# What does the Nmd3 N-terminal domain ask of a minibinder?

The target is an Nmd3 N-terminal domain-containing protein from Candidatus Woesearchaeota archaeon.

Target sequence: MKEGIYSNEGYFEAKLQIRPADKKIIDYALSEITKRKNVFIAKEVKLKTGIDFYITSYRFAVSLARNMKRKFGGEIKISRQLYTQHYLTSKLVYRITVLYRVKKQPL

Starting minibinder sequence: DEEDEDDYEGTEYVVQVRDINGNVIYQFDFKIISFDGSYITYTVNFSSAYGNTKDFTATTSEDEFEEAMDEIVRYFVEKYQ

The two are predicted to dock like this:
Amino acid sequence: MKEGIYSNEGYFEAKLQIRPADKKIIDYALSEITKRKNVFIAKEVKLKTGIDFYITSYRFAVSLARNMKRKFGGEIKISRQLYTQHYLTSKLVYRITVLYRVKKQPL
Amino acid sequence: DEEDEDDYEGTEYVVQVRDINGNVIYQFDFKIISFDGSYITYTVNFSSAYGNTKDFTATTSEDEFEEAMDEIVRYFVEKYQ
């Protein structure tokens, strides 16, 4: 059993963005991270518009986003940032954001 | 736990290649339009800050999709730099 959901390390593979700030969806995401062995939150950033989880596993971040889409609907967008100073001299190294956006229906 | 059932349709991948000042000089939009259990079909929209654009559709195996995106990015950046 995993003792904690958070790591005190700076290591992470992807930022998972959940938009908007919806307690039910955020609680689901935390529950799913808690269940997954060897996956941790390195950092979280709370915003008025949602929450960002810096997750130690890119593959899990994508899988979780797909689960949220299946369960709650919405859209997934995966963004990768590459800077030209690194592009020619090394393996492509991306800064990766997985955005999950649920659309709330008005009345 | 194991991975969920693959739900690729509608997923967008955006790759932005930036200069040292952080300006986007190349952008790629990969949009998955179908997955048949083995092969992913997707659109690619390339644009540059210099006015170049390309749009096309490609199909690759699920296992090779992420490397295929990397190969496309390298090809167009090299061609249009």

Every structure and every effect on binding described here comes from a computed prediction, not from a laboratory measurement.

## 1. D4N/M69A/V73A

What happens when binder Asp4 loses its charge and two helix residues, Met69 and Val73, are trimmed to alanine? Before the change, Met69 only grazes target Arg80, while Asp4 and Val73 have no lasting contact.

The candidate is predicted to impair binding, so the starting design remains the best design so far. The model no longer settles on a reliable placement, so no new contacts can be read. Trimming two hydrophobic side chains may weaken the helix's support, but the three replacements are not separated.

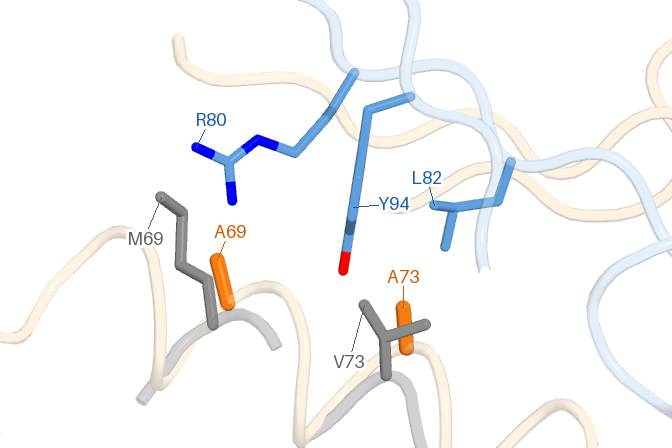
Close-up of V73A and M69A, with the old side chains in gray, the new ones in orange and target residues Arg80, Leu82 and Tyr94 in blue. The close-ups each come from a single predicted structure, whose polar contacts are dashed; the discussion ignores those that don't recur across predictions.

## 2. D1E/I25G

Does binder Ile25, which rests against target Thr84, need its side chain? This candidate replaces it with glycine and also lengthens the acid at position 1, which has no steady partner.

The pair is predicted to be tolerated, with binding about level, and the best design so far is unchanged. Gly25 loses the Thr84 contact and Glu1 finds none. The likely reading is that this contact at the edge of the interface contributes little.

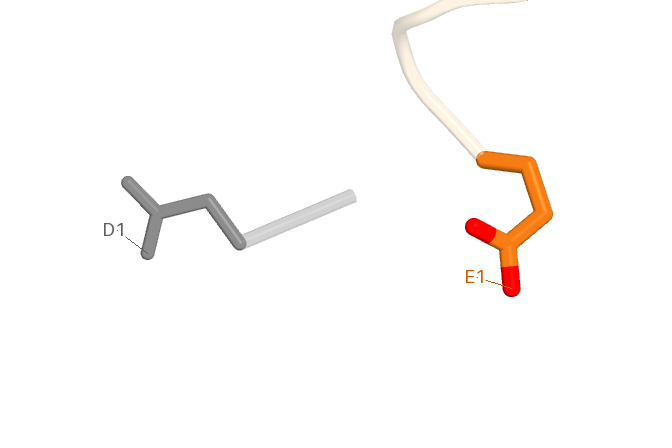
Close-up of D1E, with the old binder laid onto the new pose and no target residue close enough to be drawn.

## 3. V15I/E66D/D70E

Can the acids on the binder's second helix change length while a strand residue grows? Val15 lies against target Arg80. Glu66 hydrogen-bonds and packs with Tyr58 and forms a salt bridge with Arg80. Asp70 hydrogen-bonds to Tyr94 and also touches Leu92.

This candidate is expected to be a weaker binder, and it is not carried forward. Its placement is too uncertain to show what the new side chains do. Both acids keep their charge, so side-chain length may matter here, though the blame cannot be assigned to one replacement.

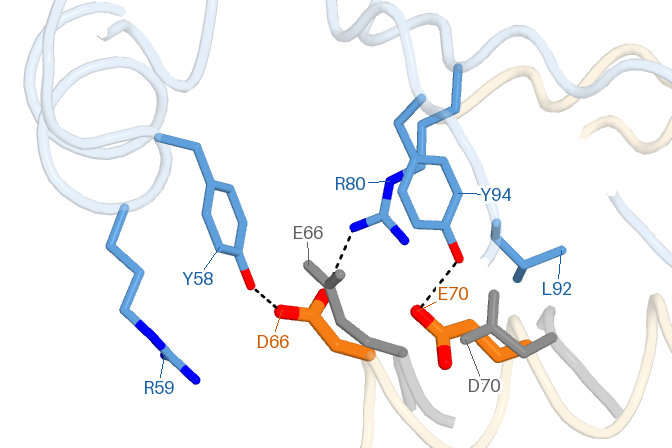
Close-up of D70E and E66D, with target residues Tyr58, Arg59, Arg80, Leu92 and Tyr94.

## 4. R18K/I20E

Will lysine do the work of arginine at binder position 18? Arg18 hydrogen-bonds to target Gln81, lies on Tyr83 and pairs through its backbone with Leu82 and Thr84. The second replacement puts glutamate where Ile20 lightly meets Thr84 and Gln85.

Predicted binding stays about the same, and the best design so far stands. Lys18 keeps the Gln81 hydrogen bond, the Tyr83 contact and the backbone pairing, while Glu20 has no steady contact. Lysine shares arginine's positive charge and long reach, which probably explains the easy exchange.

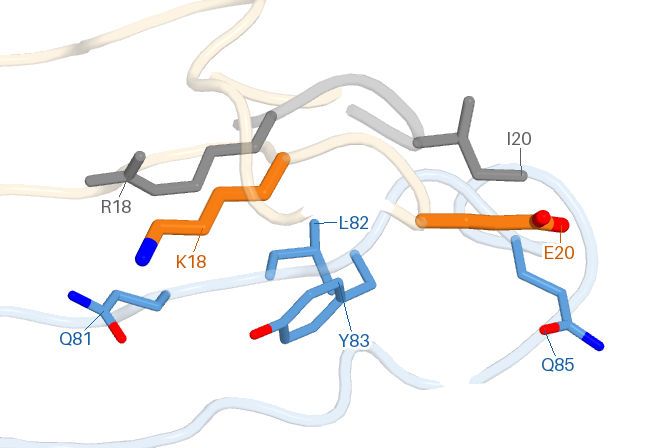
Close-up of R18K and I20E, with target residues Gln81, Leu82, Tyr83 and Gln85.

## 5. D6Y/V14L/Q16E/V77I

How much side-chain change can the binding strand accept? Val14 touches target Lys77 and Gln16 both touches and hydrogen-bonds to Gln81; both also pair by backbone with the target strand. Asp6 skims Arg66, and Val77 sits against Tyr87.

The four replacements together are predicted to be tolerated, with no clear gain or loss, and they are set aside. Leu14 gives up Lys77 and Glu16 keeps its Gln81 hydrogen bond, while both retain their backbone pairing. Ile77 still meets Tyr87, but Tyr6 finds no steady partner. The preserved pairing may be what holds binding level.

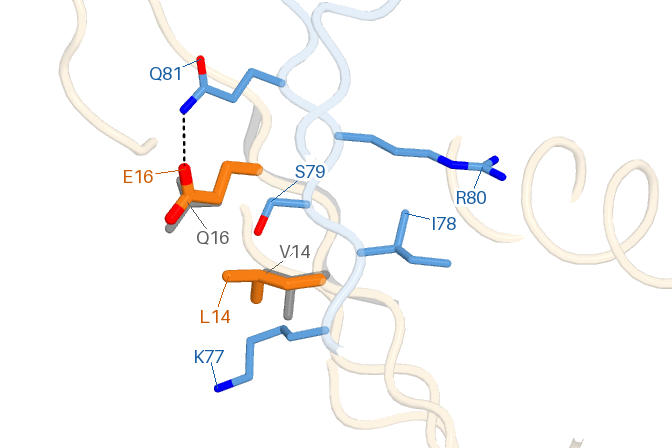
Close-up of Q16E and V14L, with target residues Lys77, Ile78, Ser79, Arg80 and Gln81.

## 6. E3D/D4E/Q81R

Is there anything to gain at the binder's two ends? Glu3, Asp4 and Gln81 all lack steady target contacts, and here the two acids swap lengths while the terminal glutamine becomes arginine.

The modelled interaction is neither clearly stronger nor weaker, so the best design so far does not change. Glu4 now brushes target Arg70 and Arg81 lies against Tyr87. These new contacts at the margins probably add little.

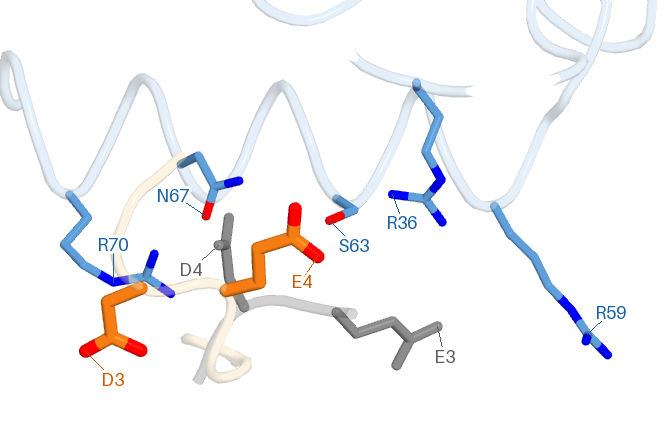
Close-up of D4E and E3D, with target residues Arg36, Arg59, Ser63, Asn67 and Arg70.

## 7. T11I/V15I/T60A

What if two strand positions become larger and more hydrophobic? Binder Thr11 only skims target Ile76 and Ile78, and Val15 rests on Arg80. Thr60, replaced by alanine, is away from the target.

The candidate is predicted to be greatly advantageous and becomes the best design so far. Ile11 now lies against Arg66 and Ile76, and Ile15 reaches Leu82 as well as Arg80, although Asp70 loses its contacts with Tyr94. Greater hydrophobic coverage is a plausible reason, but the three replacements' shares are unknown.

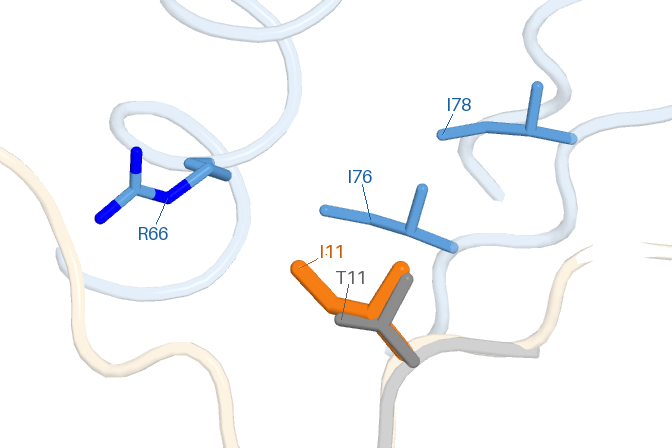
Close-up of T11I, with target residues Arg66, Ile76 and Ile78.

## 8. D7H/Y8D/Q16R/V17F

Can new charges and a bulky ring improve the edge of this surface? Binder Asp7 grazes target Arg66 and Lys69, and Tyr8 packs with and hydrogen-bonds to Arg66. Gln16 engages Gln81, while Val17 covers Leu82.

Together these replacements are predicted to be severely damaging, and the design with Ile11 and Ile15 is kept. Asp8 does form a salt bridge with Arg66, and Phe17 spreads over Leu82, Thr84 and Tyr87. Yet Arg16 comes close to Lys77, and Ile11 moves off Arg66 towards Lys69. Repulsion between like charges may contribute to the loss.

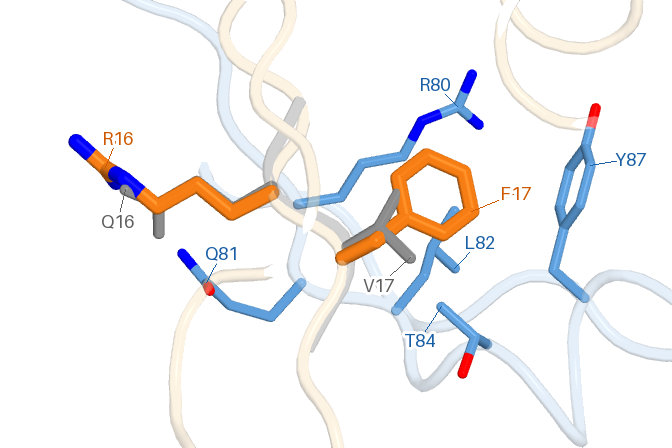
Close-up of Q16R and V17F, with target residues Arg80, Gln81, Leu82, Thr84 and Tyr87.

## 9. E9K/I11T/Y13M/V17M

What becomes of the strand when four of its neighbouring positions change at once? Binder Glu9 makes a backbone hydrogen bond to target Lys69, Ile11 covers Arg66 and Ile76, Tyr13 lies on Ile78, and Val17 on Leu82.

This candidate is expected to be a far weaker binder, leaving the best design so far in place. The model gives no dependable placement and therefore no dependable new contacts. Returning position 11 to a smaller, more polar side chain may hurt, but three other replacements accompany it.

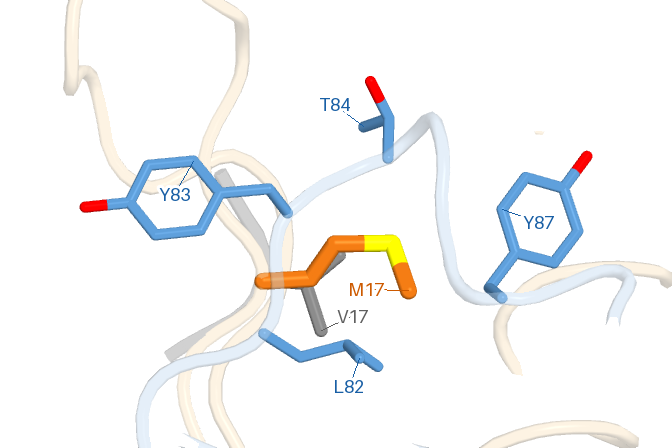
Close-up of V17M, with target residues Leu82, Tyr83, Thr84 and Tyr87.

## 10. I15A/R18M

Does the strand still hold if Ile15 shrinks to alanine and Arg18 becomes an uncharged methionine? Ile15 covers target Arg80 and Leu82; Arg18 hydrogen-bonds to Gln81 and touches Tyr83.

Predicted binding is heavily impaired, and neither replacement is carried forward. Ala15 merely grazes Arg80. Met18 still meets Gln81 and Tyr83 and keeps its backbone pairing, but the side-chain hydrogen bond is gone. The shrunken hydrophobic contact at position 15 is a likely contributor, though not an isolated one.

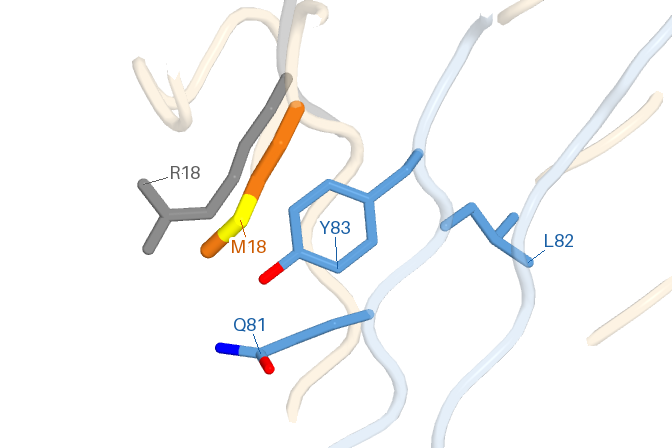
Close-up of R18M, with target residues Gln81, Leu82 and Tyr83.

## 11. D6S/Q16T/R18N/I20K

Could shorter polar side chains serve at positions 16 and 18? Binder Gln16 and Arg18 both hydrogen-bond to target Gln81 and pair by backbone with the strand. Asp6 skims Lys69, and Ile20 skims Thr84 and Gln85.

The four replacements are predicted to improve binding and are carried forward together as the new best design so far. Thr16 and Asn18 keep the backbone pairing, and Asn18 stays on Tyr83, but both lose Gln81. Ser6 and Lys20 make only light contacts. The listed contacts do not explain the gain.

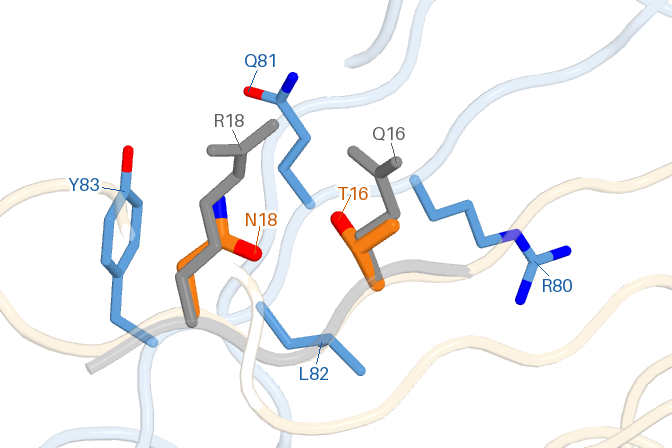
Close-up of R18N and Q16T, with target residues Arg80, Gln81, Leu82 and Tyr83.

## 12. G10Y/V14D/D19M

Would an acid facing target Lys77 be better than the hydrophobic Val14 that touches it now? The same candidate puts a tyrosine at Gly10, which lightly meets Ile76, and a methionine at Asp19, which lightly meets Tyr83 and Thr84.

The modelled interaction gets much weaker, and the best design so far is retained. Asp14 gains a salt bridge with Lys77, and Tyr10 touches Lys69 and Glu75, but Ile15 loses Leu82. That lost hydrophobic contact may matter, although it hardly accounts for so large a drop.

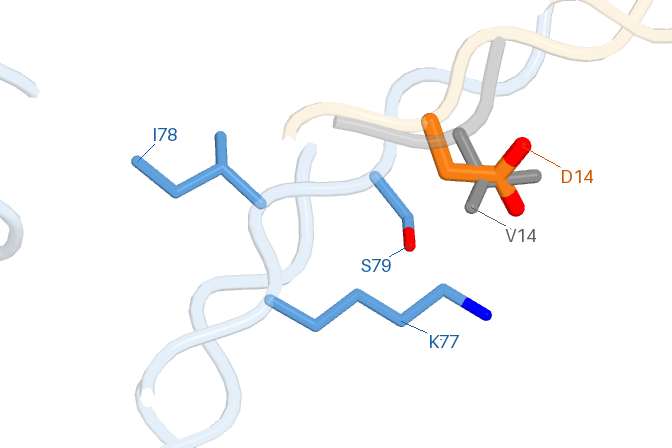
Close-up of V14D, with target residues Lys77, Ile78 and Ser79.

## 13. E12D/D19T/E66R/D70S

Are the second helix's acids needed near target Arg80? Binder Glu66 and Asp70 both form salt bridges with it, and Glu66 also engages Tyr58. Elsewhere, Glu12 pairs by backbone with Ile76 and Ile78, and Asp19 grazes Tyr83 and Thr84.

The candidate is expected to hurt binding, so these replacements are dropped. Arg66 and Ser70 have no steady target contacts, whereas Asp12 keeps its pairing and Thr19 its light touch. Asp7 and Tyr8 also let go of target Arg66. Losing two negative charges beside Arg80 is a reasonable explanation, with the individual effects unresolved.

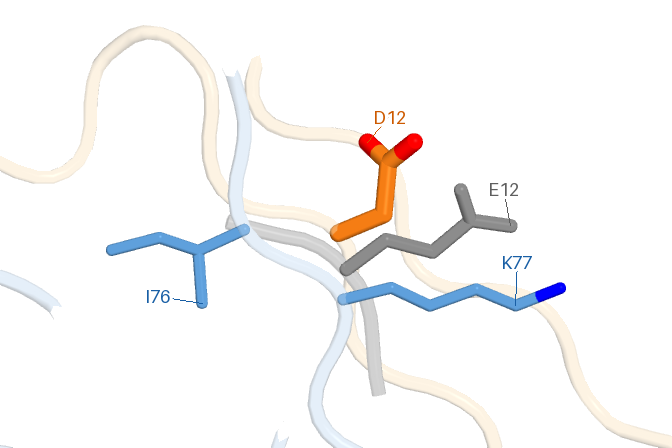
Close-up of E12D, with target residues Ile76 and Lys77.

## 14. Y8F/N18D/I25P

Does Tyr8 need its hydroxyl? In the best design so far it packs with and hydrogen-bonds to target Arg66. Phenylalanine replaces it here, while Asn18, on Tyr83, becomes aspartate and Ile25, near Thr84, becomes proline.

The trio is predicted to be tolerated at about equal strength, and the best design so far continues unchanged. Phe8 keeps the packing on Arg66 without the hydrogen bond. Asp18 gains a hydrogen bond to Gln81, and Pro25 loses Thr84. Retaining the aromatic ring may be enough at position 8, unless a gain elsewhere masks a cost.

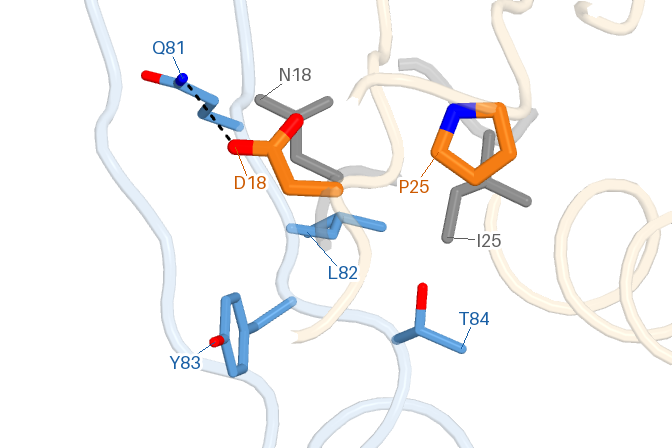
Close-up of N18D and I25P, with target residues Gln81, Leu82, Tyr83 and Thr84.

## 15. I11N/Y13F/E66D

What if Ile11 turns polar, Tyr13 loses its hydroxyl and Glu66 is shortened? Ile11 lies on target Arg66 and Ile76, Tyr13 on Ile78, and Glu66 binds Tyr58 and Arg80.

These replacements are predicted to be very damaging together, and the best design so far is left as it was. No trustworthy placement emerges to reveal their new contacts. A polar asparagine is a poor match for the hydrophobic Ile76, which may be part of the cause.

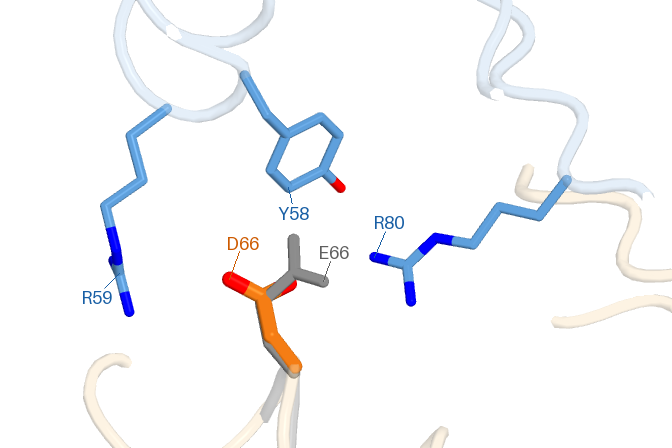
Close-up of E66D, with the variant laid onto the earlier design's pose and target residues Tyr58, Arg59 and Arg80.

## 16. Y8Q/I15D/V73L/R74L

Can a salt bridge to target Arg80 replace Ile15's contacts with Arg80 and Leu82? Alongside I15D, Tyr8 gives up its ring on Arg66, Val73 grows from a light contact with Leu82 and Tyr87, and Arg74, which meets Tyr87 and Leu92, becomes leucine.

The result is expected to be a far weaker binder and is not adopted. Asp15 does bridge to Arg80, but the whole pose shifts: Gln8 moves to Arg70, Leu73 to Arg80 and Leu74 to Tyr94. The new charge pair probably does not repay the lost hydrophobic cover, though four changes are entangled.

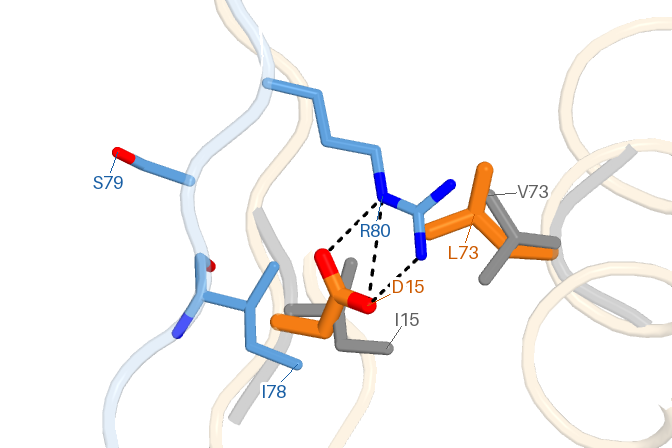
Close-up of I15D and V73L, with the old binder laid onto the new pose and target residues Ile78, Ser79 and Arg80.

## 17. E9K/Y13T/D19N/R74E

How particular is the interface about Tyr13, which covers target Ile78? Threonine takes its place, while Glu9, backbone-bonded to Lys69, becomes lysine, Asp19 becomes asparagine, and Arg74, on Tyr87 and Leu92, becomes glutamate.

Predicted binding is essentially level, and the best design so far keeps its place. Thr13 still meets Ile78, and Lys9 preserves the backbone hydrogen bond. Asn19 remains a light contact, but Glu74 loses Tyr87 and Val14 leaves Lys77. The surviving contact with Ile78 may explain why the smaller residue is accepted.

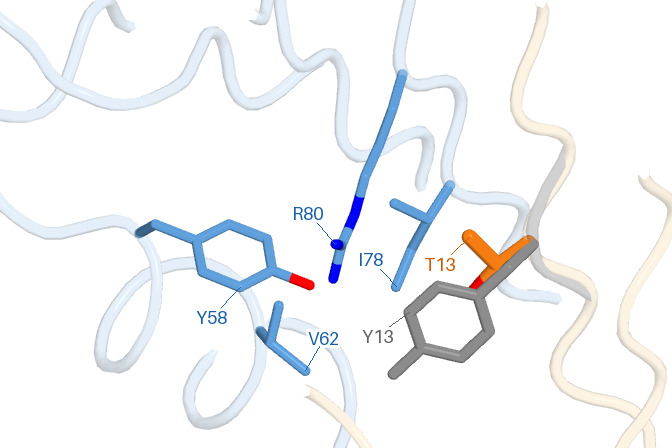
Close-up of Y13T, with target residues Tyr58, Val62, Ile78 and Arg80.

## 18. K54E/A60S/E62V

Do residues at or beyond the rim matter? Binder Lys54 and Ala60 have no steady target contact, and Glu62 only grazes target Arg66. They become glutamate, serine and valine.

The candidate is predicted to impair binding and is left behind. None of the three new residues has a steady target contact. Removing a negative charge near Arg66 could cost something, but changes within the binder itself may be equally responsible.

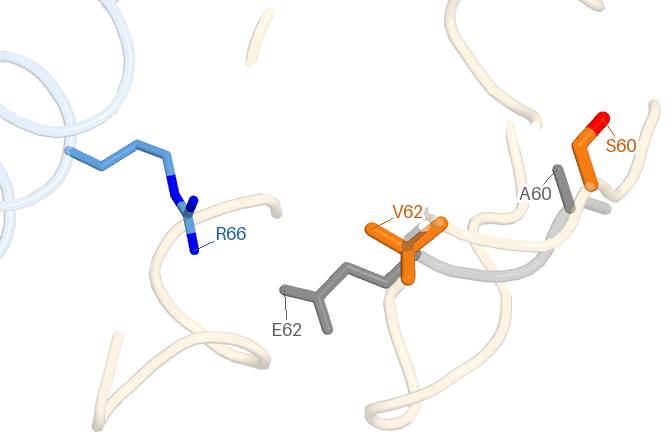
Close-up of E62V and A60S, with target residue Arg66.

## 19. I25L/I40L

Can moving a branch point in two hydrophobic residues make a difference? Binder Ile25 lightly meets target Thr84, and Ile40 does not touch the target. Both become leucine.

The pair is expected to help, and it is carried forward as the new best design so far. Leu25 keeps the same light contact and Leu40 still has none, so the interface offers no explanation for the improvement.

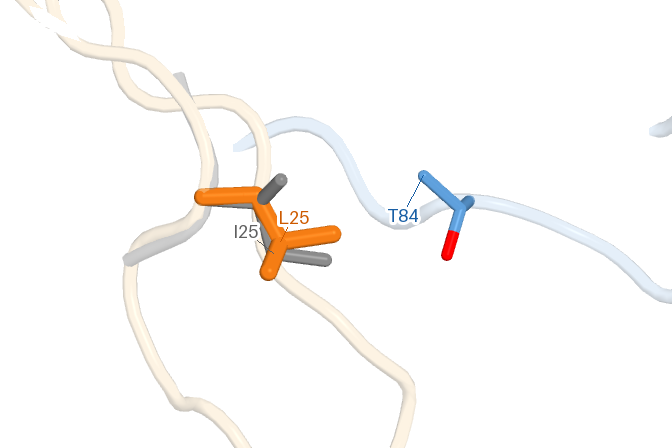
Close-up of I25L, with target residue Thr84.

## What does this target want from a binder?

The last candidate is the overall best, predicted to bind far more strongly than the starting design.

Final minibinder sequence: DEEDESDYEGIEYVITVNDKNGNVLYQFDFKIISFDGSYLTYTVNFSSAYGNTKDFTATASEDEFEEAMDEIVRYFVEKYQ

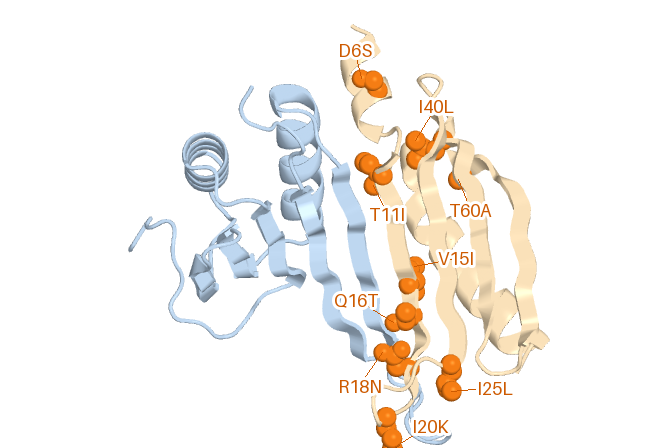
The whole final complex, with the target in pale blue, the binder in pale orange and the side chains that differ from the start as orange spheres.

The predictions favor a binder strand, positions 11 to 18, paired by backbone with target residues 76 to 84. Positions 11 and 15 suit isoleucine, which covers Ile76 and Leu82 and lies against Arg66 and Arg80. Smaller or polar replacements there always appear in candidates with large predicted losses, though never alone. Val17 is best kept on Leu82, since the groups containing methionine or phenylalanine fare badly. Val14 accepts leucine, but aspartate accompanies a large loss despite its salt bridge.

Position 13 accepts threonine in one group, so tyrosine is not strictly required. Positions 16 and 18 tolerate several polar side chains while the backbone pairing persists; arginine at 16, near Lys77, is a riskier choice.

On the helices, an aromatic ring at position 8 suits Arg66, and phenylalanine appears sufficient. Glu66 serves Tyr58 and Arg80, and Asp70 also serves Arg80. Changing these acids coincides with predicted losses, even when the charge is kept, but always in company. In the final model, Glu3 and Asp7 add salt bridges to Arg70 and Arg66.

What to avoid, then, is trading hydrophobic cover on the strand for a single new charge pair, or placing positive charge beside the target's lysines and arginines. New contacts alone are no guarantee of stronger predicted binding, and some predicted gains have no visible cause at the interface.